# Designing a minibinder against a bacterial heme oxygenase

A lone tryptophan stands out at this binding site on the staphylobilin-producing heme oxygenase, a bacterial enzyme that breaks down heme. It shares a mostly helical surface with smaller nonpolar residues and several charged ones. All structures and binding effects described here are predicted by computation, and none is measured.

Target sequence: MVTIGMNYKVIPGKEETFEKAFNNVLNAMTEIEGHTESFLFKDVNSPTSYLITSKWTSEDAFKEFIASDRFKKVADWGKENILAGRPQHTVYT

Starting binder, 88 residues: SLEELYLGLQIVYMVGTSKKGTAEKALEFLGNAIKEFPGYRGNYEKLKRDFLREKKRFSSEEEKKKLFVRLLEEFIRIVKEEIRRRRQ

The two are predicted to dock like this:
């Protein structure tokens, strides 16, 4: 069981769009092998900065998901429409 | 916006290609995604009709998901092309 933290910076004005997208993707994540739970945190002092934490049965399950075509298509949508920079991730053990 | 519909369709694709997902679950997600896009309800109804008719040829869940994904990819193509037209 591992926890992944992913930091996001959104384009000003796209905050609600990002939050809706997270909730929509989260609803589908129950169907993804190895994913157990995810949470979205907003930086109260920097309202375009977010942290998503997600819990996975293994780091390999997470790596398989982010390498998948399914994830790539959703990630590309985010890069094109709402993100102000490259997301960064940290593995917490 | 059509970009948001496109995301909704990609999320449905995610369910339809997952190990745990079923074609019926993916169709449920599609039905929910379409609620905010009434101009595309006809595309949804056609996909649902074709899926329910043609799934009878298959007994395995994997075959039903492949059928669903094939139908979904045509819908995705239509939406993607309309986005391209509007950006010109």
């Amino acid at each position: 069981m591992v926890t992944i933290g992913m930091n996001y910076k959104v384009i000003p004005g796209k905050e609600e769009t990002f939050e809706k997208a997270f909730n929509n993707v989260l609803n589908a994540m129950t169907e993804i092998e190895g994913h157990t739970e995810s949470f979205l945190f907003k930086d109260v002092n920097s309202p375009t900065s977010y942290l998503i934490t997600s819990k996975w049965t293994s780091e390999d399950a997470f790596k398989e998901f982010i390498a998948s075509d399914r994830f790539k298509k959703v990630a590309d949508w985010g890069k094109e429409n709402i993100l102000a920079g490259r997301p960064q991730h940290t593995v917490y053990t | 916006s059509l970009e948001e519909l496109y995301l909704g369709l990609q999320i449905v694709y995610m369910v339809g290609t997952s190990k745990k997902g079923t074609a019926e679950k993916a169709l449920e997600f599609l039905g929910n995604a379409i609620k905010e896009f009434p101009g595309y309800r006809g595309n949804y109804e056609k996909l649902k009709r074709d899926f329910l008719r043609e799934k009878k040829r298959f007994s395995s869940e994997e075959e039903k998901k492949k059928l669903f994904v094939r139908l979904l990819e045509e819908f995705i193509r239509i939406v993607k092309e309309e986005i391209r037209r509007r950006r010109q």

The binder's first helix makes most of the contact, setting L7 against target A21, V74 and W77, I11 against target N24 and V25, and M14 against target I32, F65 and R70. The following loop meets target T30 and E31. Each mutant is made from, and compared with, the best design so far, initially this starting binder.

## 1. L7K+S18A+K20N+E36Q

What does L7K+S18A+K20N+E36Q do to the starting binder?

Predicted binding is greatly reduced, and no reliable pose emerges. L7K puts a charge against nonpolar target A21, V74 and W77. S18A and K20N replace loop residues that hydrogen-bond to the target backbone, while E36Q alters a marginal contact. The loss cannot be assigned to any one mutation.

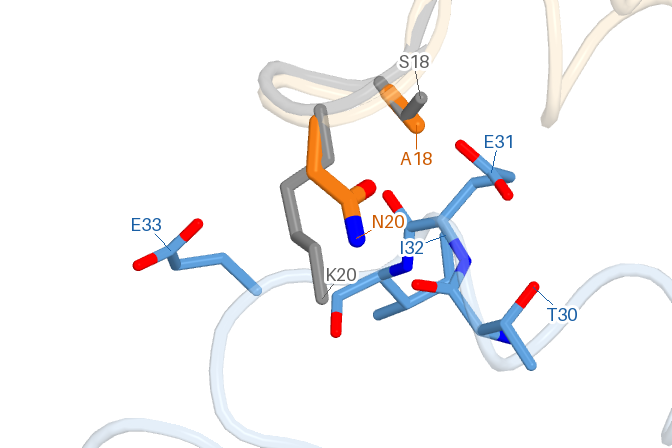
K20N and S18A laid onto the earlier design's pose, with old side chains gray, new ones orange and target T30, E31, I32 and E33 blue. Each close-up shows one of several predicted models, with close polar atoms joined by dashes; some don't hold up in repeat predictions, and the text doesn't count them.

## 2. E4D+L7F+M14Q+K25I

How does E4D+L7F+M14Q+K25I fare?

It is predicted to bind far worse and has no dependable placement. Binder E4 and K25 only graze the target, so suspicion falls on the bulkier ring at position 7 and the polar amide replacing M14 beside target I32 and F65, though neither is isolated here.

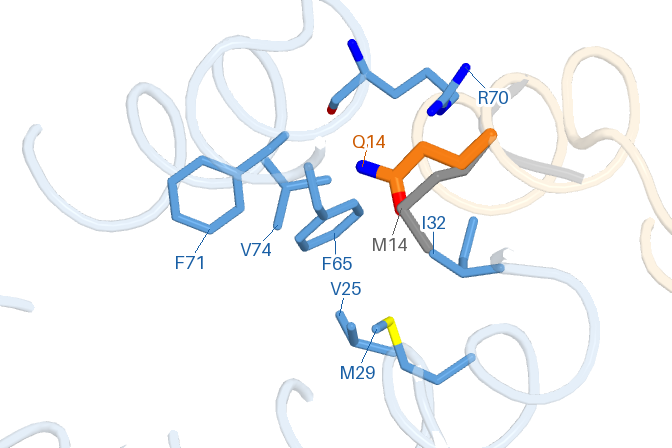
M14Q overlaid on the earlier pose, near target I32, F65 and R70.

## 3. K20T

What follows from K20T in the binder's loop?

Predicted binding is reduced. The lysine hydrogen-bonds to the backbone of target T30 and lies against E31, whereas threonine bonds to the E31 backbone instead. Binder E4 gains a salt bridge with target K20, and binder K19 engages target E33. These gains apparently fail to make up for the long side chain's reach.

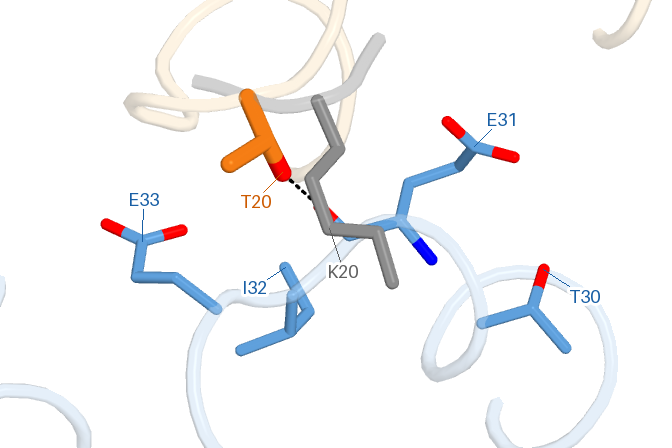
K20T beside target T30, E31, I32 and E33.

## 4. I11H

How does the first helix respond to I11H?

The mutation is predicted to be severely damaging, leaving no convincing complex. Isoleucine rests on target N24 and V25, and histidine's flat, polar ring is probably a poor substitute for that aliphatic packing.

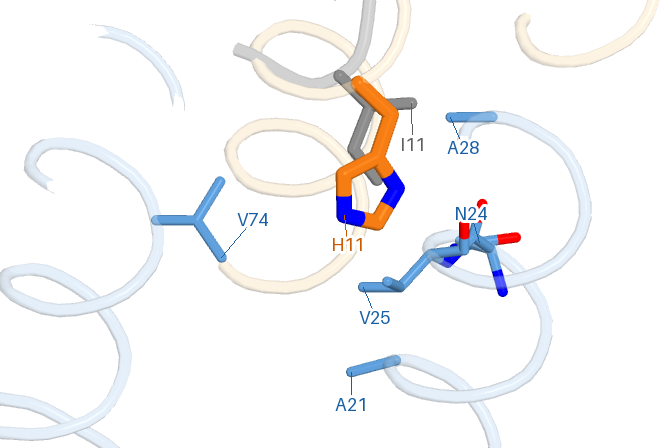
I11H among target A21, N24, V25 and A28.

## 5. L7M

What happens when L7M swaps one nonpolar side chain for another?

The mutant is far inferior by the score, and its pose is uncertain. Leucine fits against target A21, V74 and W77. Methionine is also hydrophobic but is longer, unbranched and more flexible, which suggests that shape matters here.

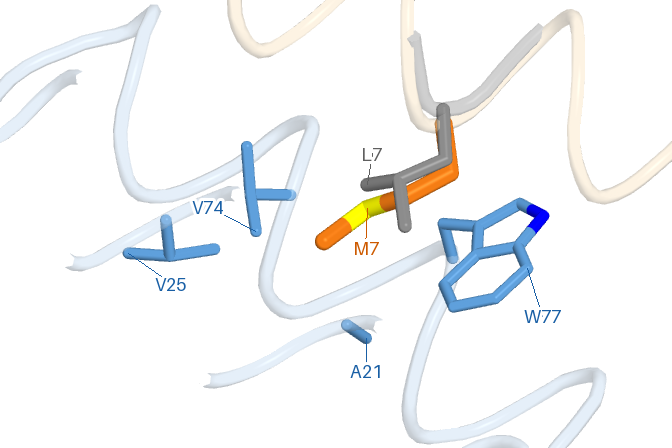
L7M facing target A21, V25, V74 and W77.

## 6. M14W

What is the effect of M14W, farther along the same helix?

It is predicted to bind much worse, with no trustworthy pose. Methionine can bend to fit among target I32, F65 and R70, whereas tryptophan's rigid double ring may be too large for the space.

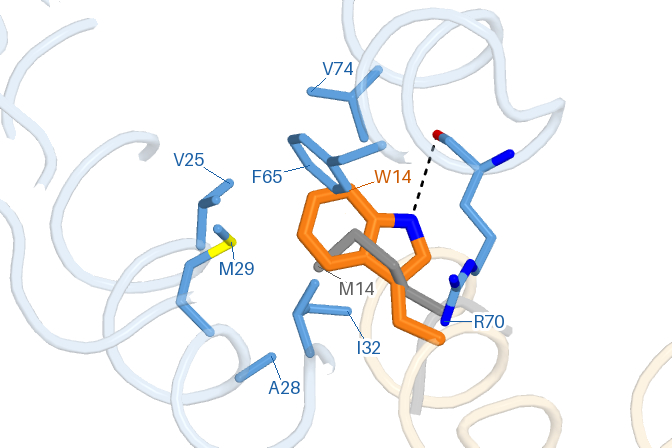
M14W with target M29, I32, F65 and R70.

## 7. M14F

And how does the smaller ring of M14F do?

Predicted binding again falls steeply, and the binder cannot be placed reliably. Phenylalanine keeps the position nonpolar beside target I32 and F65, so hydrophobicity seems insufficient. Both aromatic mutants point to a need for a slim, flexible chain.

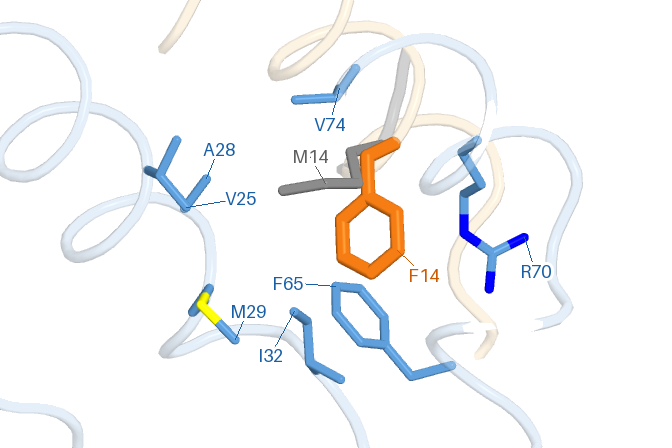
M14F with target M29, I32, F65 and R70.

## 8. L7Q+Q10D+Y13E+F29M

What comes of L7Q+Q10D+Y13E+F29M?

The set is predicted to be highly damaging and yields no clear binding mode. L7Q makes a nonpolar contact polar, and F29M removes the second helix's ring from target N27 and A28. The new acids could in principle pair with target K73 and R70, but any such benefit does not rescue the combination.

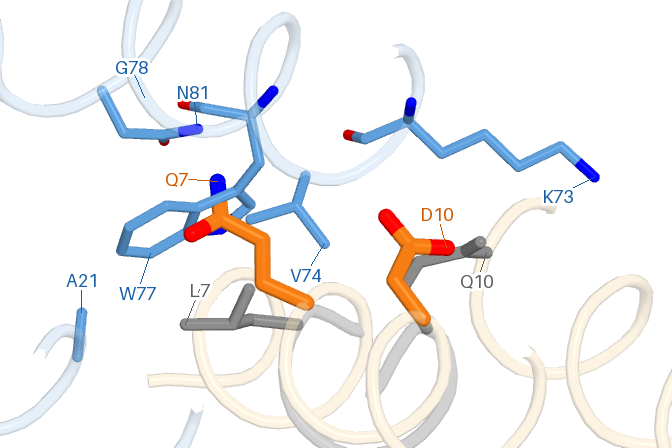
L7Q and Q10D superimposed on the earlier pose, near target A21, K73, V74 and W77.

## 9. G21A

What does adding a methyl group to the loop with G21A do?

Predicted binding is essentially unchanged. Glycine hardly reaches target E31, while alanine rests against it, as binder F29 now does too. The extra contact brings no clear advantage, and the mutation is not kept.

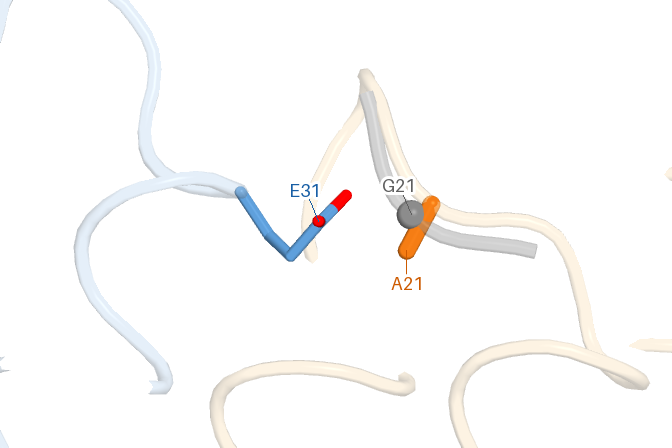
G21A next to target E31.

## 10. K25R

How does K25R in the second helix compare?

It is predicted to be tolerated, scoring about the same. Lysine only brushes target E31, while arginine forms a salt bridge with it. Surface ion pairs compete with water, which may explain the lack of gain. The starting binder remains the best design so far.

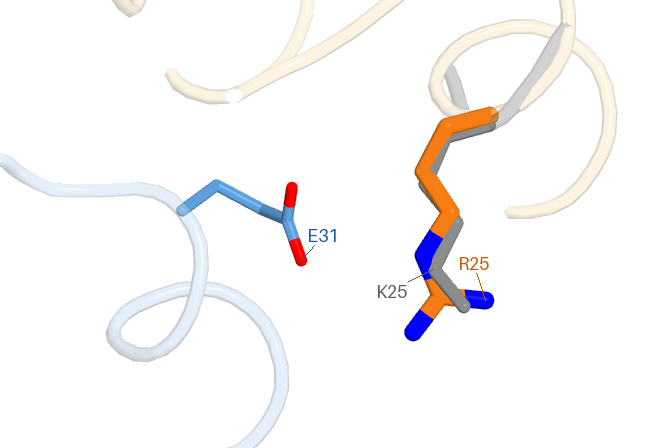
K25R next to target E31.

## 11. L7Y+I11N+S18E+F29M

Where does L7Y+I11N+S18E+F29M stand?

It is far inferior by the score, with no credible pose. Both aliphatic residues facing target A21 and V25 gain polar groups, an acid arrives beside target E31, and the ring on target N27 and A28 disappears. Any of these could contribute.

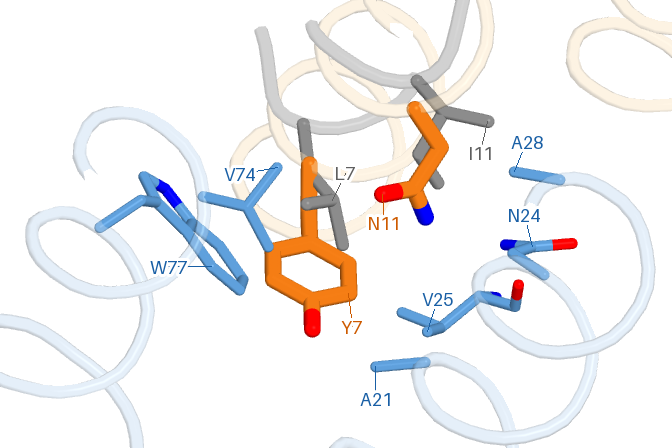
L7Y and I11N facing target A21, N24, V25 and W77.

## 12. E3D+L7F+Y13W+K20R

What results when E3D+L7F+Y13W+K20R keeps each residue's broad chemical class?

Predicted binding is sharply reduced, and the complex is poorly defined. E3D shortens a residue lying on target N81, while the others add bulk near target W77, R70 and E31. L7F is a plausible cause given the result of L7M, but it is not tested alone.

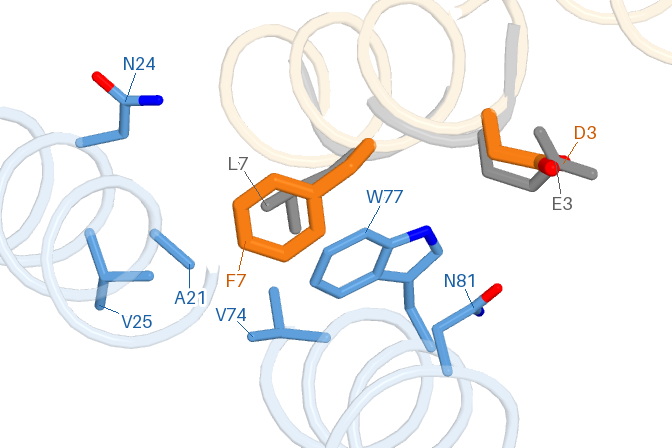
L7F and E3D near target A21, V74, W77 and N81.

## 13. M14E

How does M14E, an acid near target R70, fare?

It is predicted to bind far worse, and no firm pose is found. Glutamate might pair with that arginine, but it also brings charge to where methionine meets target I32 and F65. Together with the aromatic mutants, this suggests that the position needs both flexibility and nonpolar character.

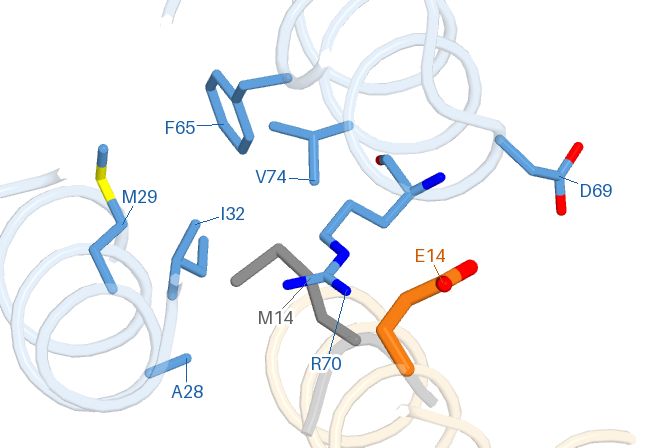
M14E among target I32, F65, D69 and R70.

## 14. G21D

What does G21D do in the loop?

It is predicted to be very damaging, leaving the binder's placement unresolved. The glycine sits just within reach of target E31. Since alanine is tolerated, repulsion between the two acids, or aspartate's larger size, is a likelier cause than the loss of glycine itself.

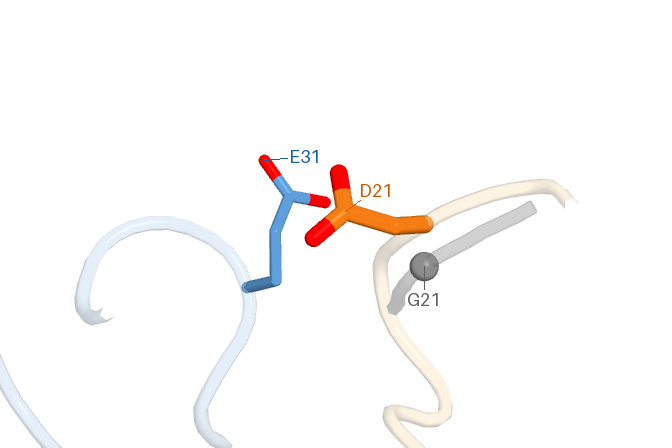
G21D laid onto the earlier pose beside target E31.

## 15. E3I+T17E+K20T+G21H

What is the outcome of E3I+T17E+K20T+G21H?

Predicted binding is much reduced, without a reliable pose. The mutations alter binder E3 at target W77 and N81, binder T17 at target R70, and the loop beside target E31. K20T is unfavorable alone, but the share of each mutation in this larger loss is unknown.

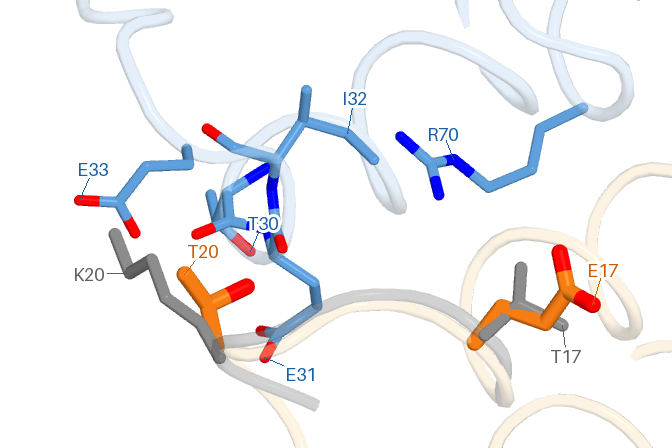
K20T and T17E overlaid on the earlier pose, with target T30, E31 and R70.

## 16. I11L+G16A+K20R+K25R

What comes of I11L+G16A+K20R+K25R?

The mutant is predicted to bind better and becomes the best design so far, carrying all four mutations forward. Binder L11 keeps target N24 and V25 and also reaches A28. Binder R20 preserves lysine's contacts with target T30 and E31, and binder R25 forms a salt bridge to E31. Binder A16 makes no consistent contact, though alanine may steady the helix. K25R alone changes little, so the gain probably involves the other mutations or their combination.

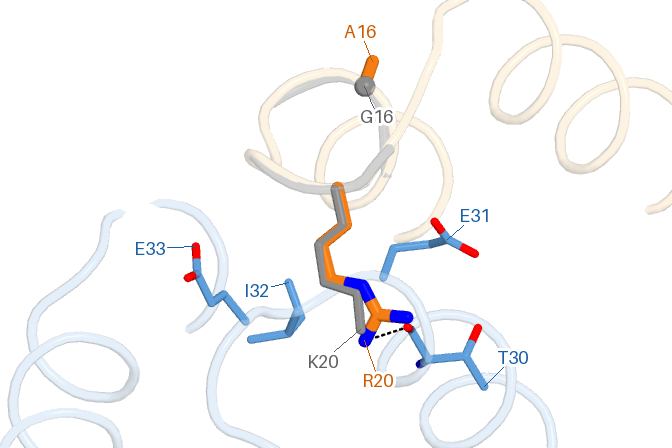
K20R and G16A with target T30, E31, I32 and E33.

## 17. S18E

How does S18E affect this new design?

It is far inferior by the score. Serine hydrogen-bonds to the backbone of target E31. Glutamate trades that for a bond to the target E33 backbone, touches E31 and I32, and forms a salt bridge with R70. It also sits close to the negative charge of E33, and that repulsion, along with the lost serine bond, may outweigh the new contacts.

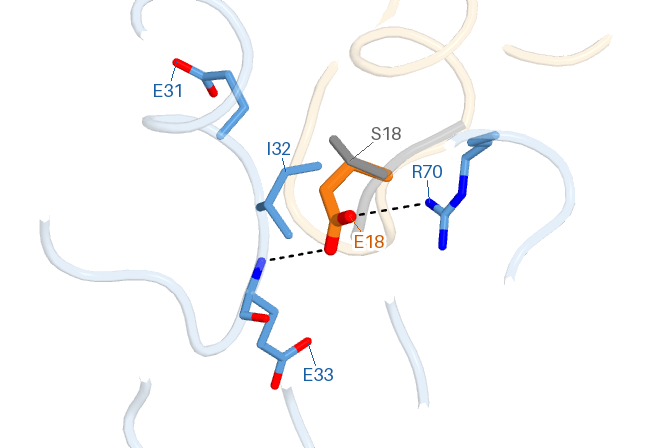
S18E among target E31, I32, E33 and R70.

## 18. Q10L

What does Q10L do in the first helix?

Predicted binding is improved, and the mutation joins the best design so far. Glutamine lies against target K73, while leucine reaches W77 as well, plausibly offering the ring a better nonpolar partner. Binder Y6 now also meets W77, and binder Y13 hydrogen-bonds to target D69 and rests on K73. Binder L7 loses contact with target V74.

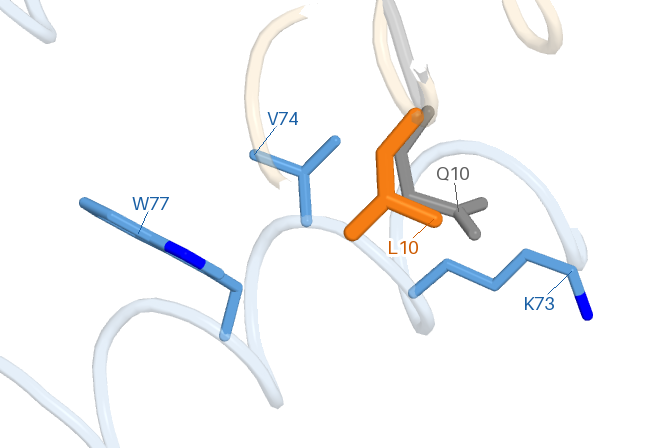
Q10L beside target K73, V74 and W77.

## 19. Y13F+V15P+R25K+E36T

How does Y13F+V15P+R25K+E36T compare?

It is predicted to bind far worse, with no convincing pose. Y13F removes the hydroxyl able to bond to target D69, and V15P puts a helix-breaking proline at the contact with target A28 and E31. R25K and E36T replace the salt-bridge partners of target E31 and K20. Proline is a strong suspect, but the effects cannot be separated.

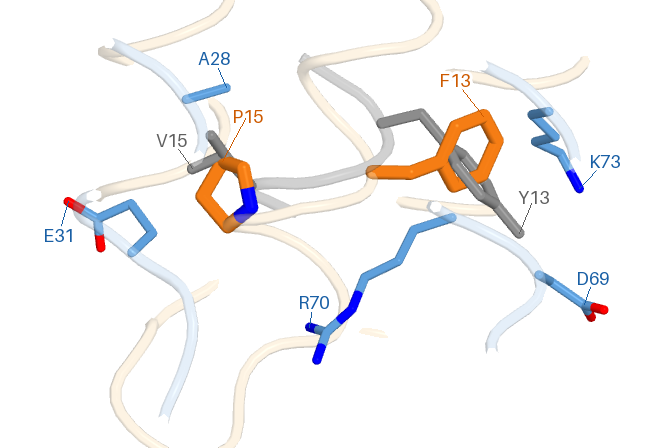
Y13F and V15P with target A28, E31, D69, R70 and K73.

## The final design and the target's preferences

The best design overall is mutant 18, which carries Q10L+I11L+G16A+K20R+K25R. It is predicted to bind far better than the starting binder, and its interface is modelled with confidence.

Final sequence: SLEELYLGLLLVYMVATSKRGTAERALEFLGNAIKEFPGYRGNYEKLKRDFLREKKRFSSEEEKKKLFVRLLEEFIRIVKEEIRRRRQ

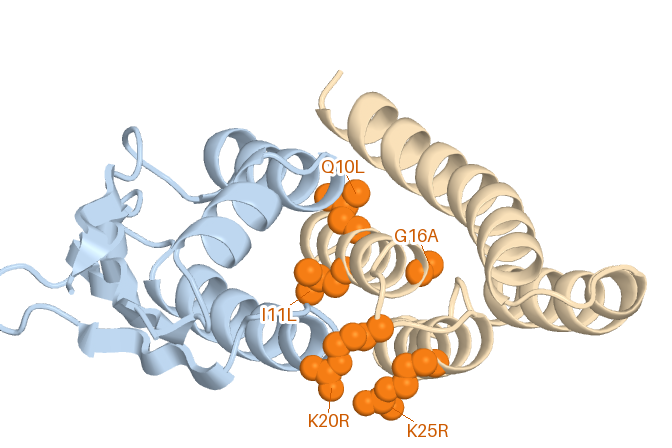
The whole final complex, with the target pale blue, the binder pale orange and side chains that differ from the start as orange spheres.

The predictions favor a closely fitted nonpolar face on the binder's first helix: leucines at 7 and 10 against target W77, leucine or isoleucine at 11 against target N24 and V25, and methionine at 14 among target I32, F65 and R70. Binder E3, Y6, Y13, V15, F29, E36 and R87 add surrounding contacts, though none is tested alone.

Near target T30 and E31, they favor a small hydrogen-bonding serine at binder position 18 and a long, basic side chain at 20, while accepting either lysine or arginine at 25.

They argue against acids at binder positions 14, 18 and 21, rings at 11 and 14, threonine at 20, even a mild swap to methionine at 7, and probably proline within the first helix. Side chains that match the local shape and charge appear to matter more to this target than added contacts alone.